The target is a bacterial SMI1/KNR4 family protein: MAPNDIATIESALGFFLPKSYVDVVTNYPAELANTEAPDFGLFDDPTLIIDANRTVRTDGYCGEPWPDQYVIIGENGCGDYYVVTKNATQFSVGFADHEAMECNPFASNLDEFVAKLIVEQNGG

The starting binder is a nanobody, numbered sequentially along its chain: EVQLVESGGGVVQPGGSLRLSCVASRITVSDYNMAWYRQTPGNQRDWLATISRRGRTKYADSVKGRFTVSRDNAKNTVYLQMNSLRPEDTALYYCRDLRTGYWGQGTLVTVSS

Predicted complex (target, then binder):
């Protein structure tokens, strides 16, 4: 994802993306790039990122208002989202379950998140 | 509002095939992740397959190798091709737009000898 794409996303959403997240997606992991992960893991498409984050803020998620601090960074293909927190300098990746609006810990940081996705692509 | 209409269900013998259709209105199916679910009596709806915006596909283990999700952008339609059907595939089948969460009304598939 190019730096210009980040500016496009931030302008469309009306908030800044966390720096650590920006660093990962502007240097998108090569081991994920040619897998299912851009669609079913970590998004690499500005339109997908914008649409997902706008929709939950406009329409809610699972019948509940979306907590504004959470930024969608990907999905698992089953209607669940991977999220990060807007203002965290070092942050965990959460998992928002589409059947209940609960954000459960998924990974302690983005490096671990990426590592989990790489394992999933190799074993899944 | 978004509307999803499933069709193509029916009665089929074990080992048979069916193709389900999901025609969408007020959304373009190629702009969103679209999924198929099914519901059996006494159970929750189970996820089966997803086709991503980019055309990548993902399947539940129970249907991998037997079911294929696809789409026809010109008809604004998502398909579920179901092969090697088993009695346990008997269910009400739904499509879903994963971004907005809208469900169709479902189409019934009965697999029985």
């Amino acid at each position: 994802m190019a730096p210009n794409d980040i500016a496009t996303i931030e302008s469309a959403l009306g908030f800044f993306l966390p720096k650590s997240y920006v660093d990962v997606v502007t240097n998108y992991p090569a081991e994920l790039a040619n897998t299912e992960a851009p669609d079913f893991g970590l998004f690499d498409d500005p339109t997908l990122i914008i649409d997902a984050n706008r929709t939950v803020r406009t329409d809610g998620y699972c019948g509940e208002p979306w907590p504004d601090q959470y930024v969608i960074i990907g999905e698992n293909g089953c209607g669940d989202y991977y999220v990060v927190t807007k203002n965290a300098t070092q942050f965990s990746v959460g998992f928002a379950d589409h059947e209940a609006m609960e954000c459960n810990p998924f990974a302690s940081n983005l490096d671990e998140f990426v590592a989990k996705l790489i394992v999933e692509q190799n074993g899944g | 509002e978004v509307q999803l209409v499933e069709s193509g269900g029916g009665v089929v013998q074990p080992g048979g095939s069916l193709r389900l259709s999901c025609v969408a209105s007020r959304i373009t199916v190629s702009d969103y992740n679209m999924a198929w679910y099914r519901q059996t009596p006494g159970n929750q709806r189970d996820w089966l397959a997803t086709i991503s915006r980019r055309g990548r596909t993902k399947y539940a283990d129970s249907v991998k190798g037997r079911f294929t999700v696809s789409r026809d952008n010109a008809k604004n339609t998502v398909y579920l091709q179901m092969n090697s059907l088993r009695p346990e595939d008997t269910a009400l089948y739904y499509c879903r737009d994963l971004r907005t969460g809208y469900w169709g009304q479902g189409t019934l598939v009965t697999v029985s000898s």

All structures here are predicted, and every verdict on binding is computed from their interfaces rather than measured.

The first mutant changes binder Arg53 to Tyr in CDR2. The arginine forms a salt bridge with target Asp45 and rests against Thr47 and Leu48. In the prediction, the mutant comes out about level with the starting nanobody, which remains the working design. Tyrosine hydrogen-bonds to target Asp45 and still touches Leu48, suggesting that a neutral donor with a nonpolar body can stand in for the charge.

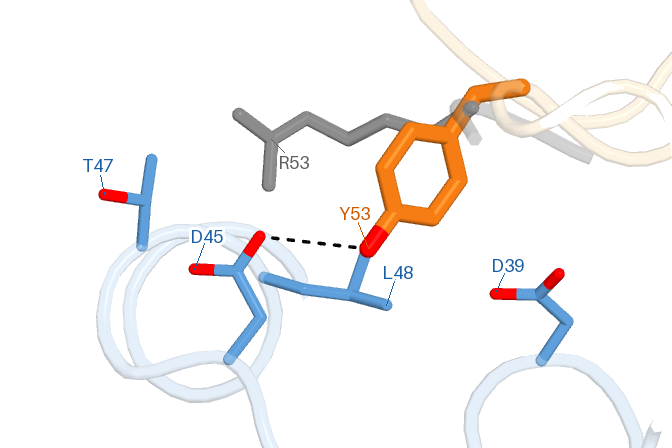
Binder Arg53 to Tyr, with the old side chain in gray, the new one in orange and target Asp39, Asp45, Thr47 and Leu48 in blue. The close-ups each come from a single predicted structure, whose polar contacts are dashed; the text follows the consensus of the predictions, so the two can differ.

Binder Ser52 to Ala removes the hydroxyl from a CDR2 residue lying against target Asp39 and Phe40. The predicted result is essentially a tie, so serine stays. Alanine touches the same residues, and binder Arg56 gains contact with target Phe40. The hydroxyl appears dispensable in this background.

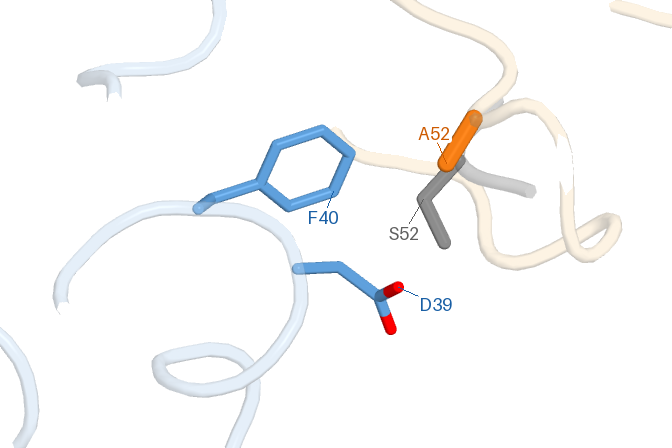
Binder Ser52 to Ala, beside target Asp39 and Phe40.

A double mutant combines binder Ser52 to Asn with Lys58 to Asn. Both original CDR2 residues touch target Phe40; the serine also meets target Asp39, and the lysine hydrogen-bonds to the backbone of target Asn76. The pair comes out behind in the prediction, with no reliable placement on the target. Crowding at position 52 or lost reach at position 58 could be responsible, but the effects cannot be separated.

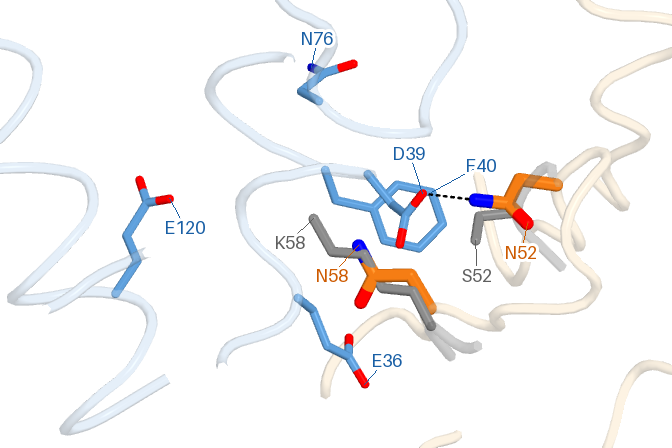
Binder Ser52 to Asn and Lys58 to Asn, with target Glu36, Asp39, Phe40, Asn76 and Glu120.

In CDR2, binder Arg54 to Tyr replaces a side chain that forms salt bridges with target Asp39, Asp44 and Asp45. The prediction puts this mutant behind the working design. Its binding geometry is uncertain, but a neutral ring is probably a poor substitute for a flexible, positively charged group among clustered carboxylates.

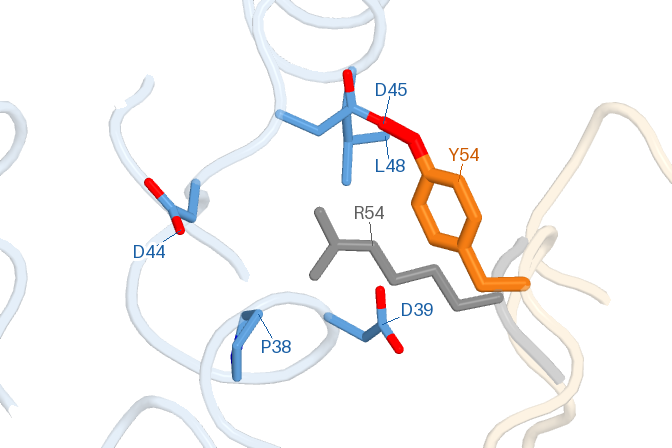
Binder Arg54 to Tyr, with target Pro38, Asp39, Asp44, Asp45 and Leu48.

Binder Ser52 to Thr is paired with Leu98 to Val in CDR3. The serine lies against target Asp39 and Phe40, while the leucine only grazes target Glu75, Gly77, Gly79 and Tyr81. This mutant comes out behind in the prediction, and its contacts cannot be assigned with confidence. Both mutations introduce branching next to the backbone, which may fit poorly, although neither is tested alone.

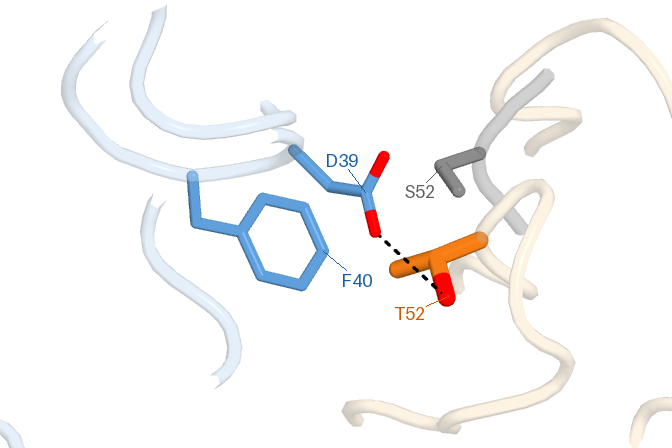
Binder Ser52 to Thr, beside target Asp39 and Phe40.

Another mutant joins binder Tyr32 to Asn in CDR1 with Arg54 to Phe. The tyrosine has no consistent target contact, whereas the arginine pairs with target Asp39, Asp44 and Asp45. The combination falls behind in the prediction and yields no dependable model of the complex. Loss of the positive charge would fit the earlier tyrosine result at position 54, though the CDR1 mutation may contribute.

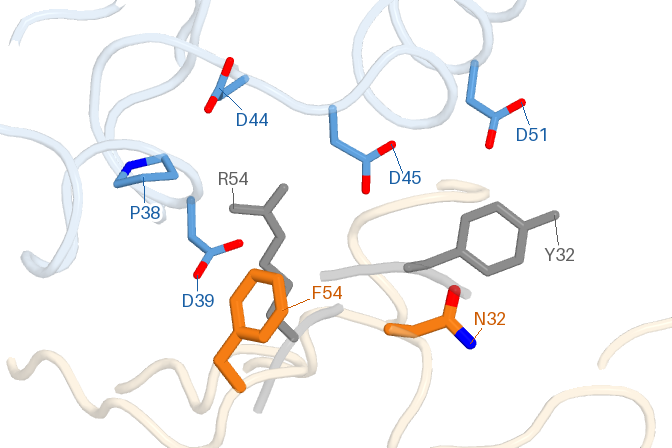
Binder Tyr32 to Asn and Arg54 to Phe, with target Pro38, Asp39, Asp44, Asp45 and Asp51.

Binder Arg99 to Thr shortens a CDR3 side chain that leans on Asp51 and Thr55 in a target helix. The mutant comes out ahead in the prediction and becomes the working design. Threonine touches target Leu48, and its backbone hydrogen-bonds to target Tyr81. Binder Tyr32 now contacts and hydrogen-bonds to target Asp51, while binder Asn33 settles against target Glu75. Removing the long arginine may let both CDR1 and CDR3 seat more closely.

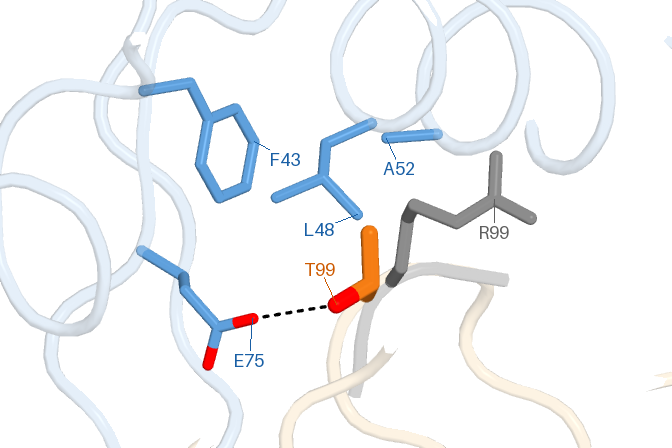
Binder Arg99 to Thr, with the old binder overlaid on the new pose, near target Phe43, Leu48, Ala52 and Glu75.

With Thr99 carried forward, binder Arg96 to Leu alters a CDR3 residue that only brushes target Tyr61 and Gly79. It comes out behind in the prediction, without a trustworthy pose. The arginine's faint contacts do not explain this result; a role in supporting the loop is one possibility.

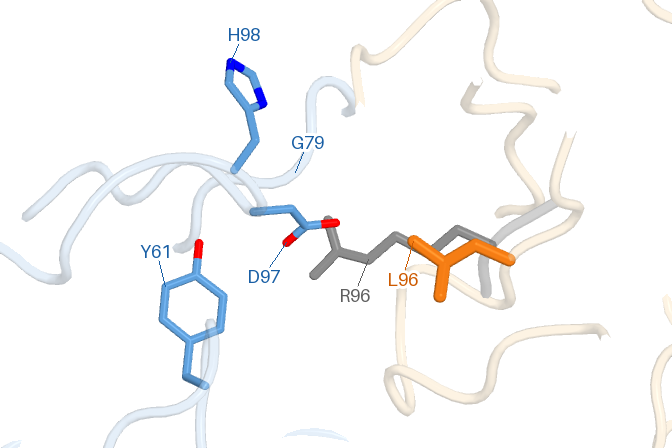
Binder Arg96 to Leu, with target Tyr61, Gly79, Asp97 and His98.

Binder Thr50 to Gln lengthens a CDR2 residue that sits against target Phe40 and hydrogen-bonds to the backbone of Gly77. The prediction leaves this mutant far behind, and its position on the target is unresolved. Threonine's hydroxyl lies close to its own main chain, so the longer glutamine probably overshoots the backbone partner and crowds the interface.

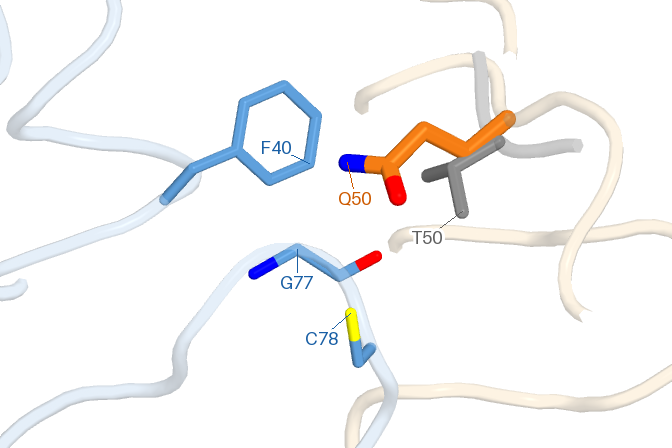
Binder Thr50 to Gln, with target Phe40, Gly77 and Cys78.

In CDR1, binder Asn33 to Trp replaces a residue that hydrogen-bonds to the backbone of target Asp39 and both touches and hydrogen-bonds to target Glu75. This mutant comes out far behind in the prediction. No credible arrangement of the complex emerges, but the indole is plausibly too large for a site occupied by a compact polar group.

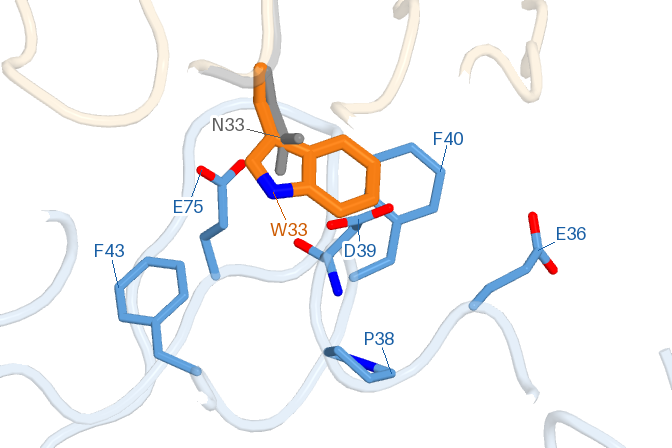
Binder Asn33 to Trp, with the mutant overlaid on the earlier design's pose, near target Glu36, Pro38, Asp39, Phe40, Phe43 and Glu75.

Binder Thr50 to Ser removes a methyl group from the residue that meets target Phe40 and the Gly77 backbone. In the prediction it comes out ahead, and Ser50 joins Thr99 in the working design. Serine preserves the ring contact and the hydrogen bond. Binder Arg53 now presses against target Asp45 and the backbone of binder Arg54 hydrogen-bonds to target Asp39, although the backbone of binder Leu98 loses its bond to target Tyr81. Together with the glutamine result, this suggests a tight space best served by a small hydroxyl side chain.

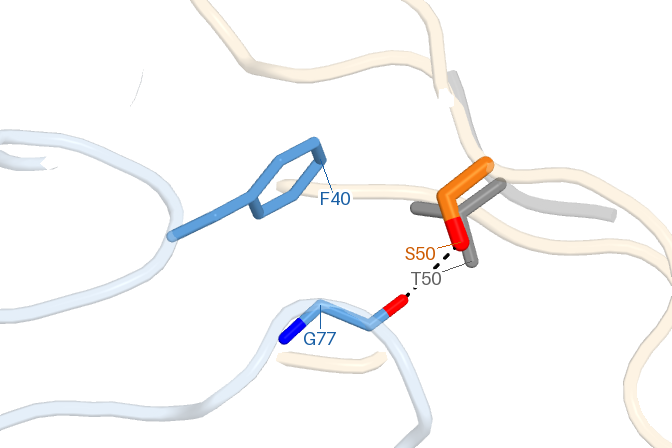
Binder Thr50 to Ser, beside target Phe40 and Gly77.

Binder Thr99 to Trp places a large aromatic group where threonine touches target Leu48 and makes a backbone hydrogen bond to target Tyr81. The mutant comes out far ahead in the prediction and is adopted as the working design. Tryptophan keeps that bond, lies against target Leu48, Asp51, Ala52 and Tyr81, and hydrogen-bonds to Glu75. Its flat indole seems to combine surface coverage with a well-placed donor in a way that neither arginine nor threonine does. Elsewhere, binder Arg53 gains a salt bridge to target Asp51, binder Arg54 bonds to the target Pro38 backbone, and binder Arg56 rests on target Asp39. Binder Tyr32 lets go of target Asp51, and binder Asn33 loses its bond to the target Asp39 backbone.

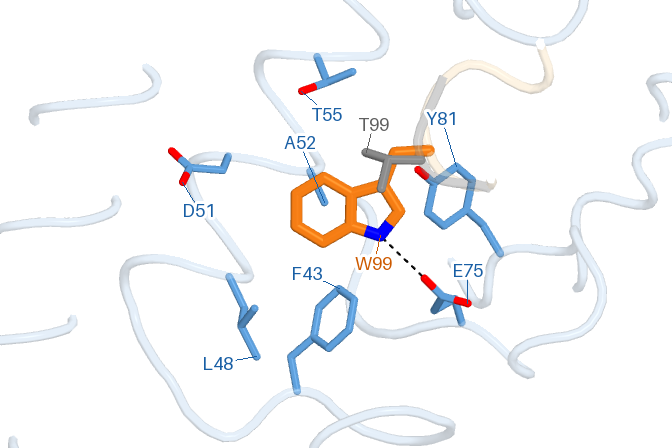
Binder Thr99 to Trp, with the old binder overlaid on the new pose, near target Phe43, Leu48, Asp51, Ala52, Thr55, Glu75 and Tyr81.

Binder Arg54 to His is combined with Gly101 to Trp in CDR3. The arginine now bonds to the target Pro38 backbone and forms salt bridges with Asp39 and Asp44; the glycine scarcely reaches target Tyr61 and Cys62. The prediction places the pair far behind. Histidine touches and hydrogen-bonds to target Asp39 and Asp45 without salt bridges, and the new tryptophan meets target Cys62 and His98. Binder Asn33 gains contacts with target Asp39 and Phe40, but binder Arg56 leaves target Phe40, binder Arg96 leaves target His98, and binder Trp99 loses its backbone bond to target Tyr81. Weaker charge pairing, a displaced CDR3 or both may account for the result.

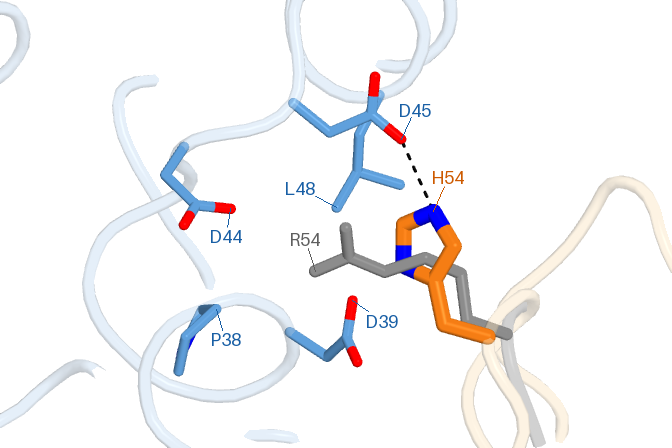
Binder Arg54 to His, with target Pro38, Asp39, Asp44, Asp45 and Leu48.

Binder Gly101 to Phe changes only the glycine that skims target Tyr61 and Cys62. It comes out far behind in the prediction. The ring contacts target Tyr61 and Tyr81, and binder Asn33 reaches target Phe40. However, the backbone hydrogen bonds from binder Trp99 to target Tyr81 and from binder Thr100 to target Cys62 disappear, as does the contact of binder Arg96 with target His98. Both aromatic replacements at position 101 thus accompany similar losses, suggesting that bulk here pushes CDR3 out of place.

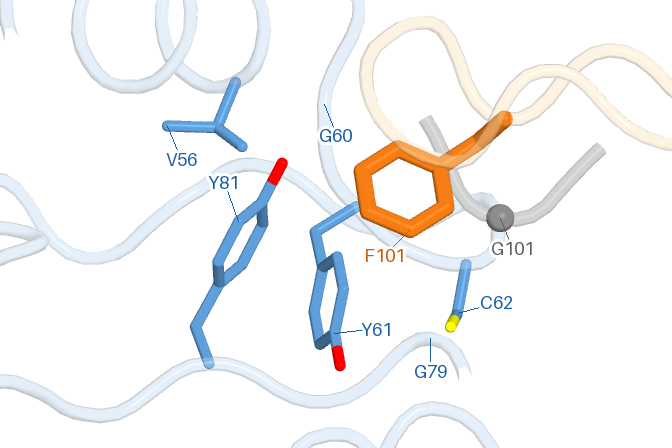
Binder Gly101 to Phe, with target Val56, Gly60, Tyr61, Cys62, Gly79 and Tyr81.

Binder Ser52 to Gly removes a side chain that lies against target Asp39 and Phe40 and by now also hydrogen-bonds to Asp39. In the prediction, this mutant falls far behind the working design. Glycine retains only a glancing contact with target Phe40, and binder Trp99 no longer rests against target Tyr81. Since alanine is tolerated in the starting background, losing the beta carbon or loosening the loop may matter more than losing the hydroxyl, though the backgrounds differ.

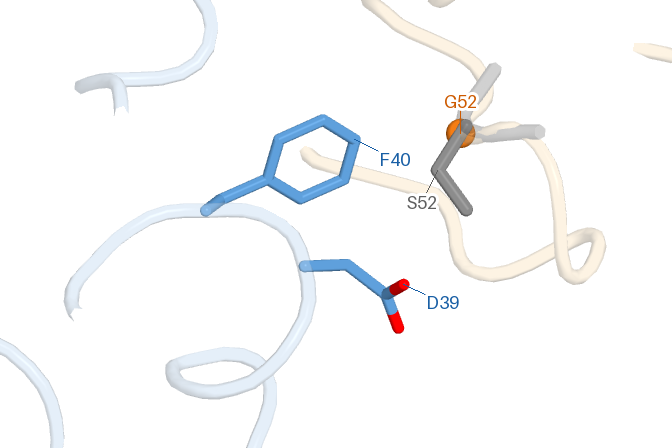
Binder Ser52 to Gly, beside target Asp39 and Phe40.

A CDR1 mutant combines binder Tyr32 to Arg with Asn33 to Thr. The tyrosine now only grazes target Thr55, while the asparagine touches and hydrogen-bonds to target Glu75. The pair comes out ahead in the prediction, and both mutations are kept. Arginine remains just as marginal at target Thr55, and threonine preserves the Glu75 interactions. Binder Leu98 gains contact with target Gly79, and binder Trp99 with target Thr55. Closer seating of CDR3 or extra positive charge near an acidic surface may help, but neither mutation can be credited alone.

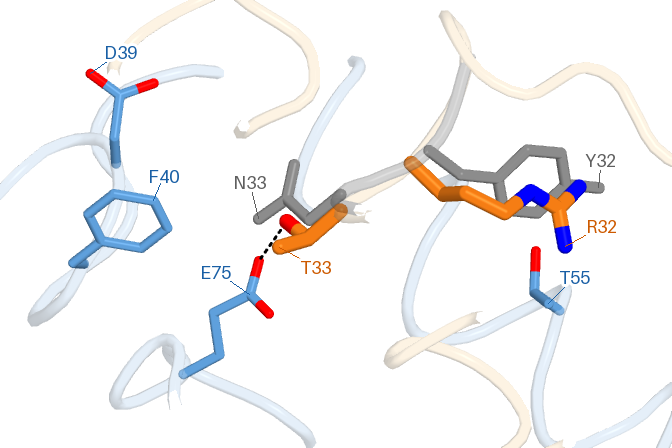
Binder Tyr32 to Arg and Asn33 to Thr, with target Asp39, Phe40, Thr55 and Glu75.

The best design overall carries Tyr32 to Arg, Asn33 to Thr, Thr50 to Ser and Arg99 to Trp. It comes out far ahead of the starting nanobody in the prediction, with a confidently modelled interface.

Its sequence is: EVQLVESGGGVVQPGGSLRLSCVASRITVSDRTMAWYRQTPGNQRDWLASISRRGRTKYADSVKGRFTVSRDNAKNTVYLQMNSLRPEDTALYYCRDLWTGYWGQGTLVTVSS

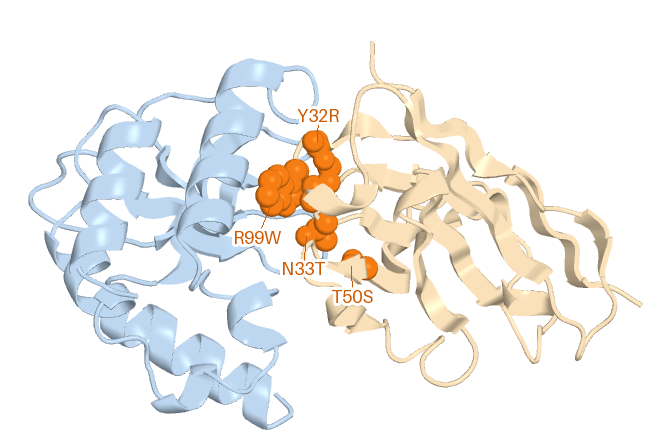
The whole final complex, with the target in pale blue, the binder in pale orange and side chains that differ from the start as orange spheres.

Against this target, the predictions favor a positively charged CDR2. Binder Arg54 pairs with target Asp39 and Asp44, binder Arg56 with target Asp39, and binder Arg53, which tolerates tyrosine in the starting design, with target Asp51. Binder Lys58 touches target Phe40 and the Asn76 backbone, while the binder's untested framework residues Tyr37 and Trp47 hydrogen-bond to the target backbone at Cys78 and Gly77, respectively.

Bulk is favored at binder position 99, where tryptophan spans the target helix from Leu48 to Thr55 and reaches Tyr81 and Glu75. Compact residues are preferred at other binder sites: serine at 50 for target Phe40 and Gly77, serine or possibly alanine at 52 for target Asp39 and Phe40, a small hydrogen-bond donor at 33 for target Glu75, and glycine at 101. In the binder, the predictions argue against aromatic replacements for Arg54 or Gly101, tryptophan at 33, glutamine at 50, glycine at 52 and leucine in place of Arg96.